A binder for this site on ThiS, a bacterial sulfur carrier protein, faced a mixed chemical problem. Acidic side chains, which are costly to bury without polar partners, lay among leucines, alanines and prolines across a loop and a neighboring helix. The binder here was a 115-residue nanobody. Every structure and outcome below came from a predictive model, and none from an assay.

Target sequence: MRNTAETAAGHIRVNGEERPVDGPLTVADLVAALDMTQRRIAVEINGRIVARSGFAHSVIVPGDRVEIVVAVGGG

Starting nanobody: EVQLVESGGGLVQAGESLRLSCAASGSISGVLSMGWYRQPPGKQREGVAAITGHGLTSYAESVKGRFAISKANAKNTVYLQMNSLRPEDTAVYYCKVSDLKGFYWGQGTQVTVSS

Backbone model:
Amino acid sequence: MRNTAETAAGHIRVNGEERPVDGPLTVADLVAALDMTQRRIAVEINGRIVARSGFAHSVIVPGDRVEIVVAVGGG
Amino acid sequence: EVQLVESGGGLVQAGESLRLSCAASGSISGVLSMGWYRQPPGKQREGVAAITGHGLTSYAESVKGRFAISKANAKNTVYLQMNSLRPEDTAVYYCKVSDLKGFYWGQGTQVTVSS
């Protein structure tokens, strides 16, 4: 039997800070929780760039590192 | 402040079904996920199922195919449909709401499955 005990409280790292999570989430979920849906942002998961078109389908799992950068000059 | 009200627990025989509900009240901004944990007798609390705001679900392997989590977005309510219950599913079931800063727990509802 495969143990999924990580569905107990786990963490992701967002811009260097540990954040508790209950399990996998999408980039869209994270962006919405941060109230950044309408912002021009760049997102990386573990060093891999995630295009905005992929936010709804790109999954973040406990243990992942996420970098979010707000674009200020690209208007 | 968020308050969580659980319902639907009880005593059933193996093979039967139960549906748990957890209604969240208060201002809920920045919620990342809602879900269910359980604490079997004499054991540590373990995750059962979770659903994110976008609707991504996750399940413990021991309940996959038997339990289904769902959400009624307009009512801030999460449900756990528990089918084909087994005695090892006996536990106190807790609703949990998480945001990026922390979480809220319900009071727990007892589920007892007799053989």

Numbering runs sequentially along each chain rather than by an antibody scheme, and residues belong to the binder unless marked as the target's. Each round changed the working design, meaning the best so far, and was judged against it.

Round 1 made T52→S in CDR2, where threonine lay against target L25 and D29 and hydrogen-bonded to the latter. The binder was predicted to hold the target less firmly, so T52 stayed. No reliable pose emerged, but the missing methyl may have mattered for packing.

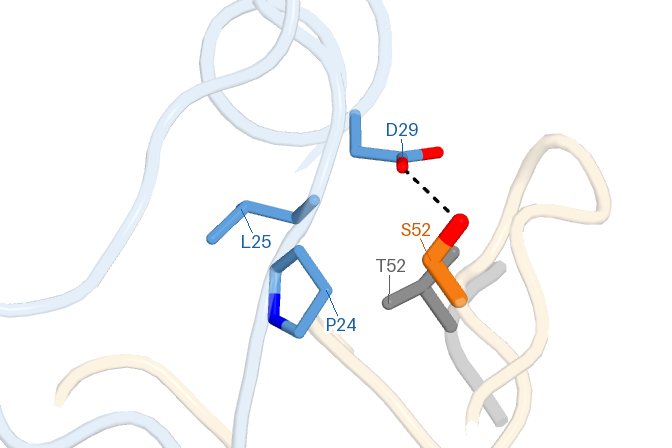
T52→S near target P24, L25 and D29, with the old side chain gray, the new one orange and target residues blue. The close-ups each come from a single predicted structure, whose polar contacts are dashed; the description keeps to bonds found in a majority of the models.

Round 2 tried S98→T in CDR3, at a serine hydrogen-bonded to target D22. The modelled interaction was neither stronger nor weaker, and S98 stayed. Threonine's hydroxyl kept that bond despite a shifted pose, which probably explained the tie.

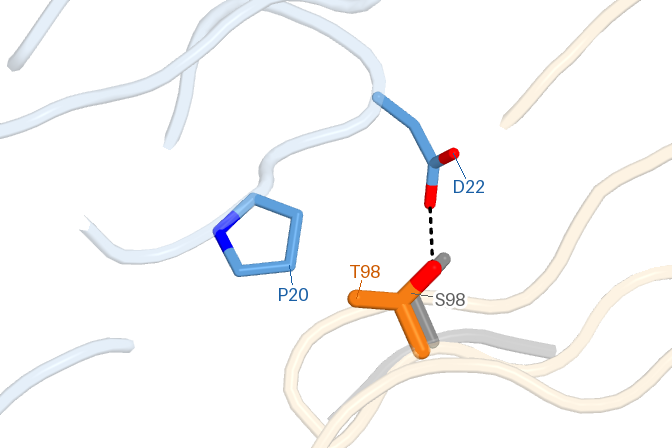
S98→T beside target P20 and D22.

Round 3 paired V31→L in CDR1 with A50→M in CDR2. V31 had no consistent contact, and A50 only grazed target D22. The variant was predicted to be a better binder and became the working design. The pose shifted, L31 brushed target D29 and A33, and M50 lay along target D22, G23 and P24. Methionine plausibly filled a gap, though this round could not separate the changes.

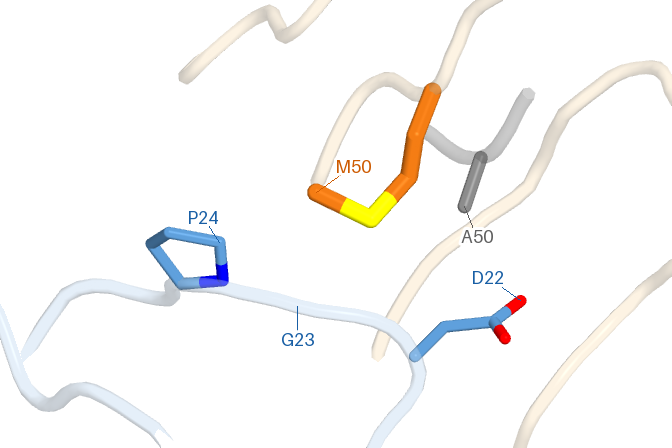
A50→M beside target D22, G23 and P24.

Round 4 made S58→A in CDR2, where serine skimmed target P24. Predicted binding improved, and the change was kept. In an adjusted pose, alanine settled against that proline, whose nonpolar ring may have suited the loss of the hydroxyl.

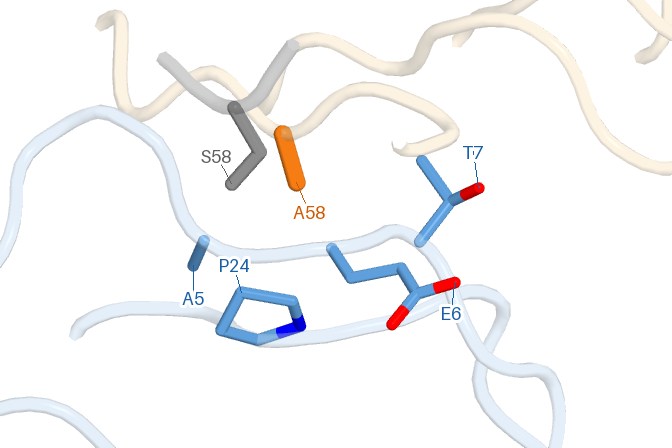
S58→A with target A5, E6, T7 and P24.

Round 5 combined S33→V in CDR1 with L56→I in CDR2. S33 hydrogen-bonded to target D22, while L56 rested on target P24, L25 and T26. Of the two designs, the working one was by far the better predicted binder. The variant could not be placed confidently, so the lost hydroxyl and the altered branching both remained suspects.

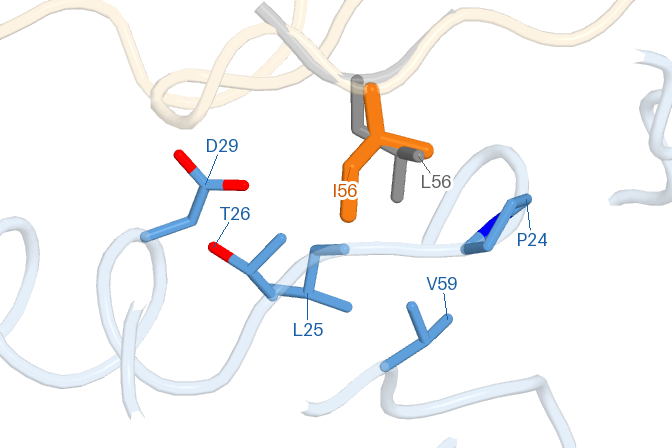
L56→I laid onto the earlier pose, near target P24, L25 and T26.

Round 6 tried L32→N in CDR1, where leucine contacted target R19 and A33. Per the model, affinity fell sharply, and L32 stayed. Asparagine only skimmed target L25, D29 and A33, and the shifted pose took M50 off target P24. An amide probably suited this partly greasy patch poorly.

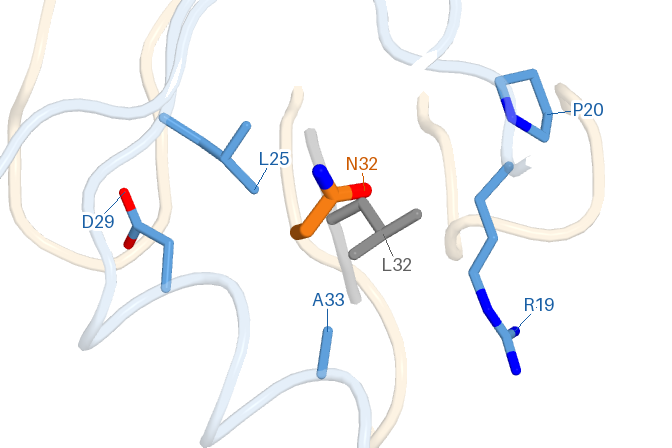
L32→N among target R19, L25, D29 and A33.

Round 7 made Y59→F in CDR2, where tyrosine lightly touched target E6 and T7. The binder was expected to hold on about as firmly, so Y59 stayed. Phenylalanine made no lasting contact, and the tie suggested that the hydroxyl contributed little.

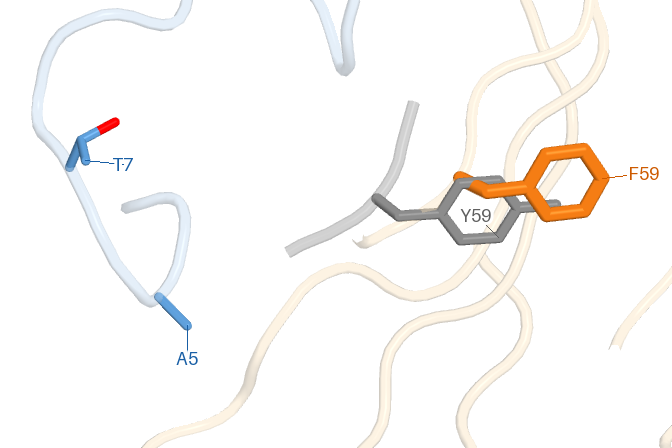
Y59→F near target A5 and T7.

Round 8 paired M50→T with A58→Y. M50 covered target T7 and D22 through P24, and A58 met the same proline. The computed interaction was about as strong, and neither change was kept. In a shifted pose, T50 lost contact while Y58 lay against target G23 and P24 and hydrogen-bonded to their backbone. Gain and loss may have cancelled.

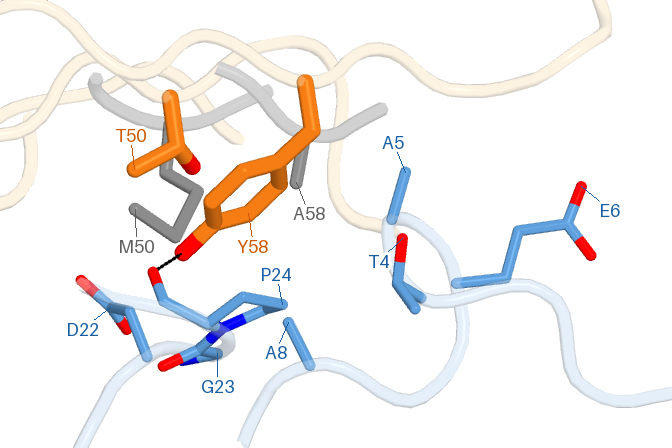
M50→T and A58→Y near target E6, D22, G23 and P24.

Round 9 made D99→T at a CDR3 position with no persistent target contact. This gave a better predicted binder and was carried forward. Threonine made no persistent contact either, so contacts did not explain the gain. Removing a negative charge near an acidic target was one possibility.

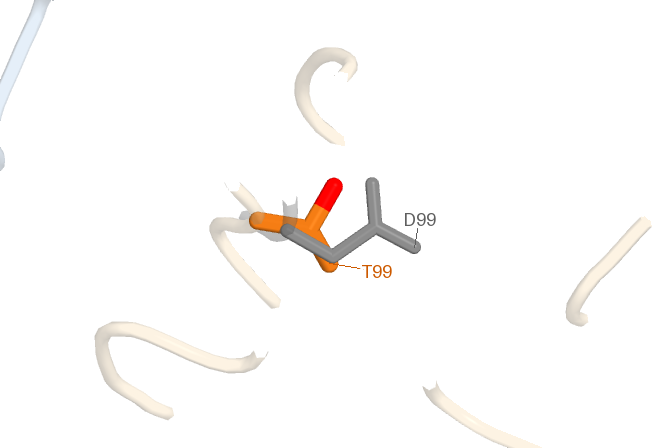
D99→T, with no target residue close enough to draw.

Round 10 combined G30→R in CDR1 with S98→W. G30 grazed target A33, and S98 hydrogen-bonded to target D22. Predicted binding worsened greatly, and both were dropped. R30 formed a salt bridge with target D35 and W98 reached target L25, but target D22 lost its bonds from positions 33 and 98 and its packing with M50. Disturbing that cluster probably outweighed the additions.

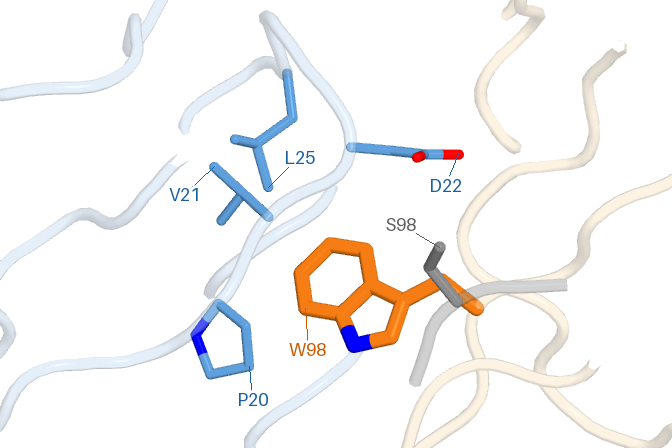
S98→W with target P20, V21, D22 and L25.

Round 11 tried H54→N in CDR2. Histidine leaned on target A28 and D29, hydrogen-bonding to the latter through both side chain and backbone. Neither design was clearly the better predicted binder, so H54 stayed. Asparagine kept the backbone bond and added one to the backbone of target A56, suggesting that the ring was dispensable.

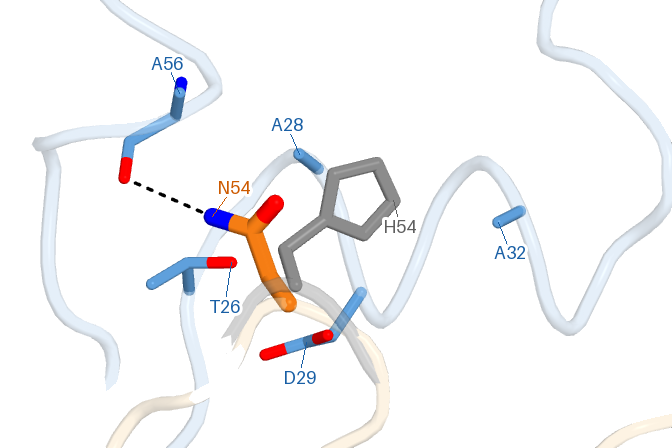
H54→N near target A28, D29 and A56.

Round 12 made L31→F and L32→F. Both leucines touched only lightly, L31 at target D29 and A33, and L32 at target P20, L25, L30 and A33. Modelled affinity dropped steeply, and the leucines stayed. F31 remained peripheral, while F32 pressed on target L25, L30 and A33, and M50 lost target P24. The added bulk may have disturbed packing nearby.

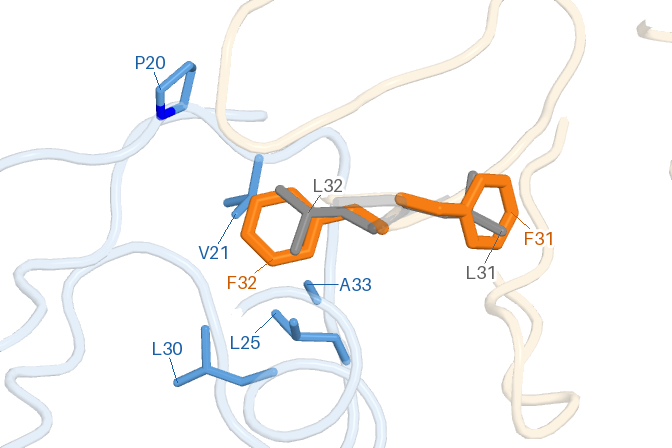
L31→F and L32→F near target L25, L30 and A33.

Round 13 paired L56→Q with L100→S in CDR3. L56 covered target P24 through T26, and L100 met target R19, A33 and L34. The binder was predicted to hold far less firmly, and the pair was discarded. No dependable pose resulted, but making two hydrophobic contacts polar was a plausible cause.

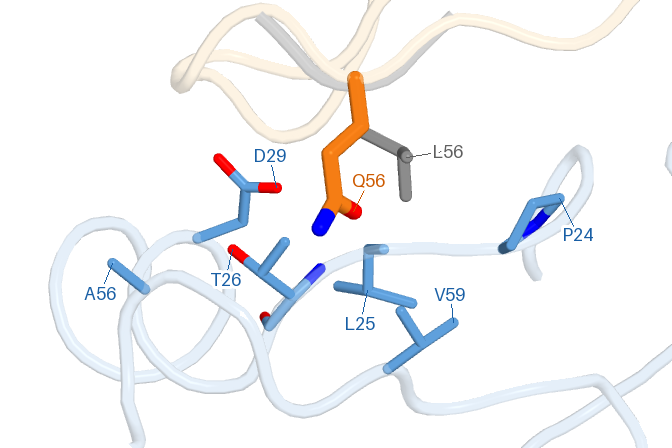
L56→Q laid onto the earlier pose, near target P24, L25 and T26.

Round 14 made M50→A, at the methionine spanning target D22 through P24. The computed interaction weakened, so M50 stayed. Alanine only brushed target D22, the pose moved, and A58 lost target P24. This isolated one change from round 3 and supported a real packing role for methionine.

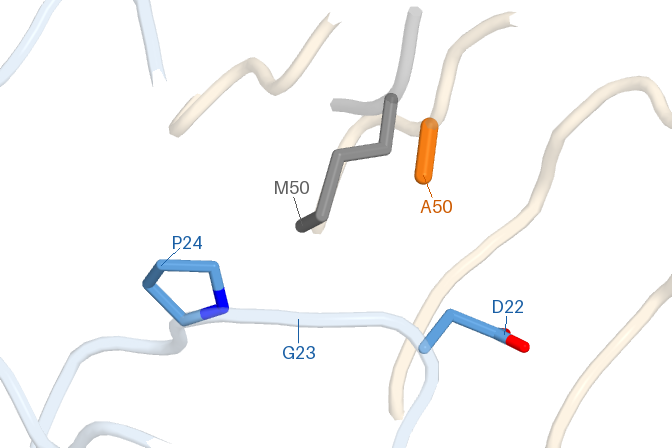
M50→A beside target D22, G23 and P24.

Round 15 combined L31→V with T52→S. L31 skimmed target D29 and A33, while T52 contacted target L25 and hydrogen-bonded to target D29. The variant was a far poorer predicted binder and was dropped. V31 grazed target A33, S52 kept the bond without the packing, and M50 and A58 both lost target P24. This again implicated threonine's methyl, although V31 may have contributed.

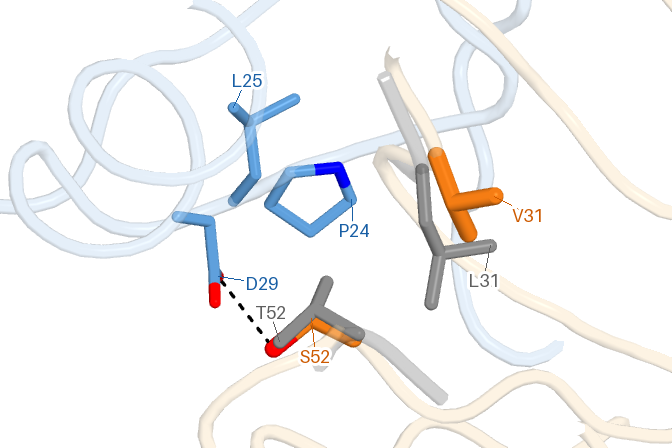
L31→V and T52→S with target P24, L25 and D29.

Round 16 tried H54→S, at the histidine contacting target A28 and D29. Predicted binding held steady, and H54 remained. Serine kept the backbone bond and also hydrogen-bonded to target T26 and D29, perhaps making up for the ring's contacts.

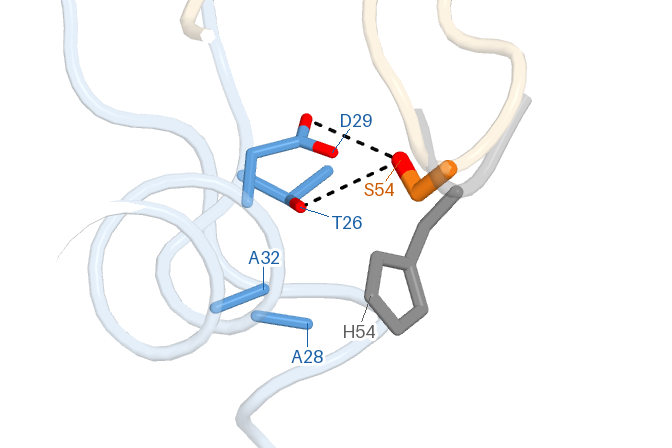
H54→S near target T26, A28 and D29.

Round 17 paired L32→F with L56→R. L32 lightly touched the patch around target L25 and A33, and L56 covered target P24 through T26. The working design was much the better predicted binder and stayed. F32 met target V21 and L25, while R56 met target T26 and salt-bridged to target D29. However, the pose shifted and S33 and Y37 lost their hydrogen bonds to target D22, probably a poor trade.

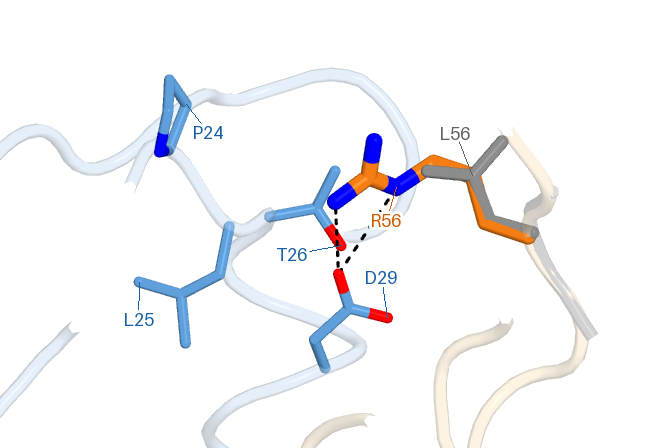
L56→R near target T26 and D29, with the old binder laid onto the new pose.

Round 18 combined H54→G with S98→Q. H54 contacted target A28 and D29, and S98 hydrogen-bonded to target D22. Per the model, affinity rose, and both changes were kept. G54 retained the backbone bond to target D29, although G53 lost its own. Q98 lay against target P20, and L100 traded packing on target R19 for a backbone hydrogen bond. CDR3 may have seated better, but neither change could be credited alone.

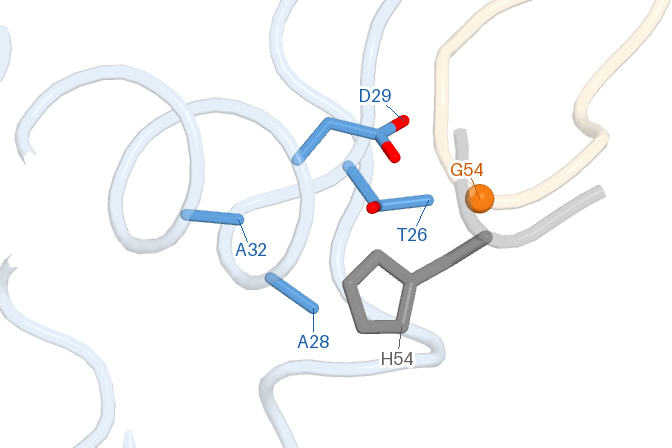
H54→G near target T26, A28, D29 and A32.

Round 19 made T52→V and A58→N. T52 contacted target L25 and hydrogen-bonded to target D29, while A58 nestled against target E6, T7 and P24. The binder was predicted to hold far less firmly, and neither change was kept. Valine preserved the packing without the bond, N58 retained only target P24, and M50 and L56 lost contacts as the pose moved. The missing hydroxyl, crowding at 58, or both could have been responsible.

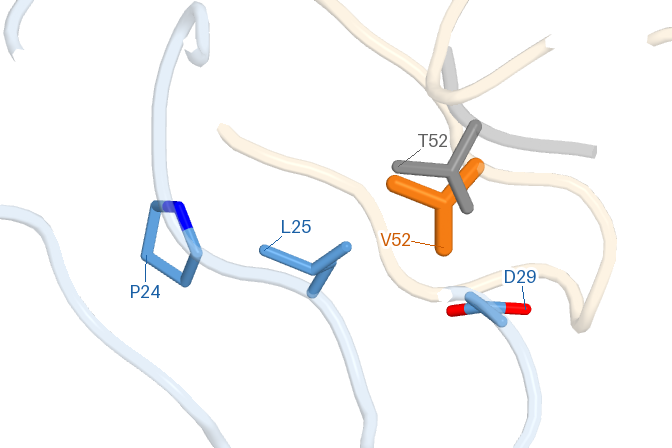
T52→V beside target P24, L25 and D29.

The best design was the one from round 18, carrying V31→L, A50→M, H54→G, S58→A, S98→Q and D99→T. It was predicted to bind far better than the start, with a confidently modelled interface.

Final sequence: EVQLVESGGGLVQAGESLRLSCAASGSISGLLSMGWYRQPPGKQREGVAMITGGGLTAYAESVKGRFAISKANAKNTVYLQMNSLRPEDTAVYYCKVQTLKGFYWGQGTQVTVSS

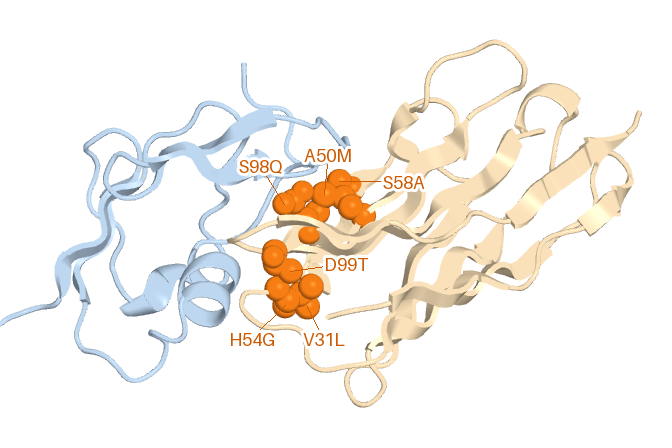
The final complex, with the target pale blue, the binder pale orange and side chains that differ from the start as orange spheres.

Overall, the predictions favored polar partners for two target aspartates, surrounded by well-fitted nonpolar packing. Target D22 took hydrogen bonds from S33 and framework Y37, plus a salt bridge from K96, though the latter two were never varied. Target D29 took the backbone at 54, where several residues were tolerated, and T52, which offered both a hydroxyl and a methyl. Around target P24, the favored set was a long M50, a small A58 and a leucine at 56. Leucines also remained at 32 and 100, with Q98 against target P20 and neutral threonine preferred over aspartate at 99.

The predictions disfavored trimming M50 to alanine or T52 to serine, and putting an amide at 32. Variants with phenylalanine at 32, tryptophan at 98, or replacements for S33, L56 or L100 also fared badly, although those changes only came in pairs. New salt bridges did not rescue predicted binding when the hydrogen bonds around target D22 were disrupted.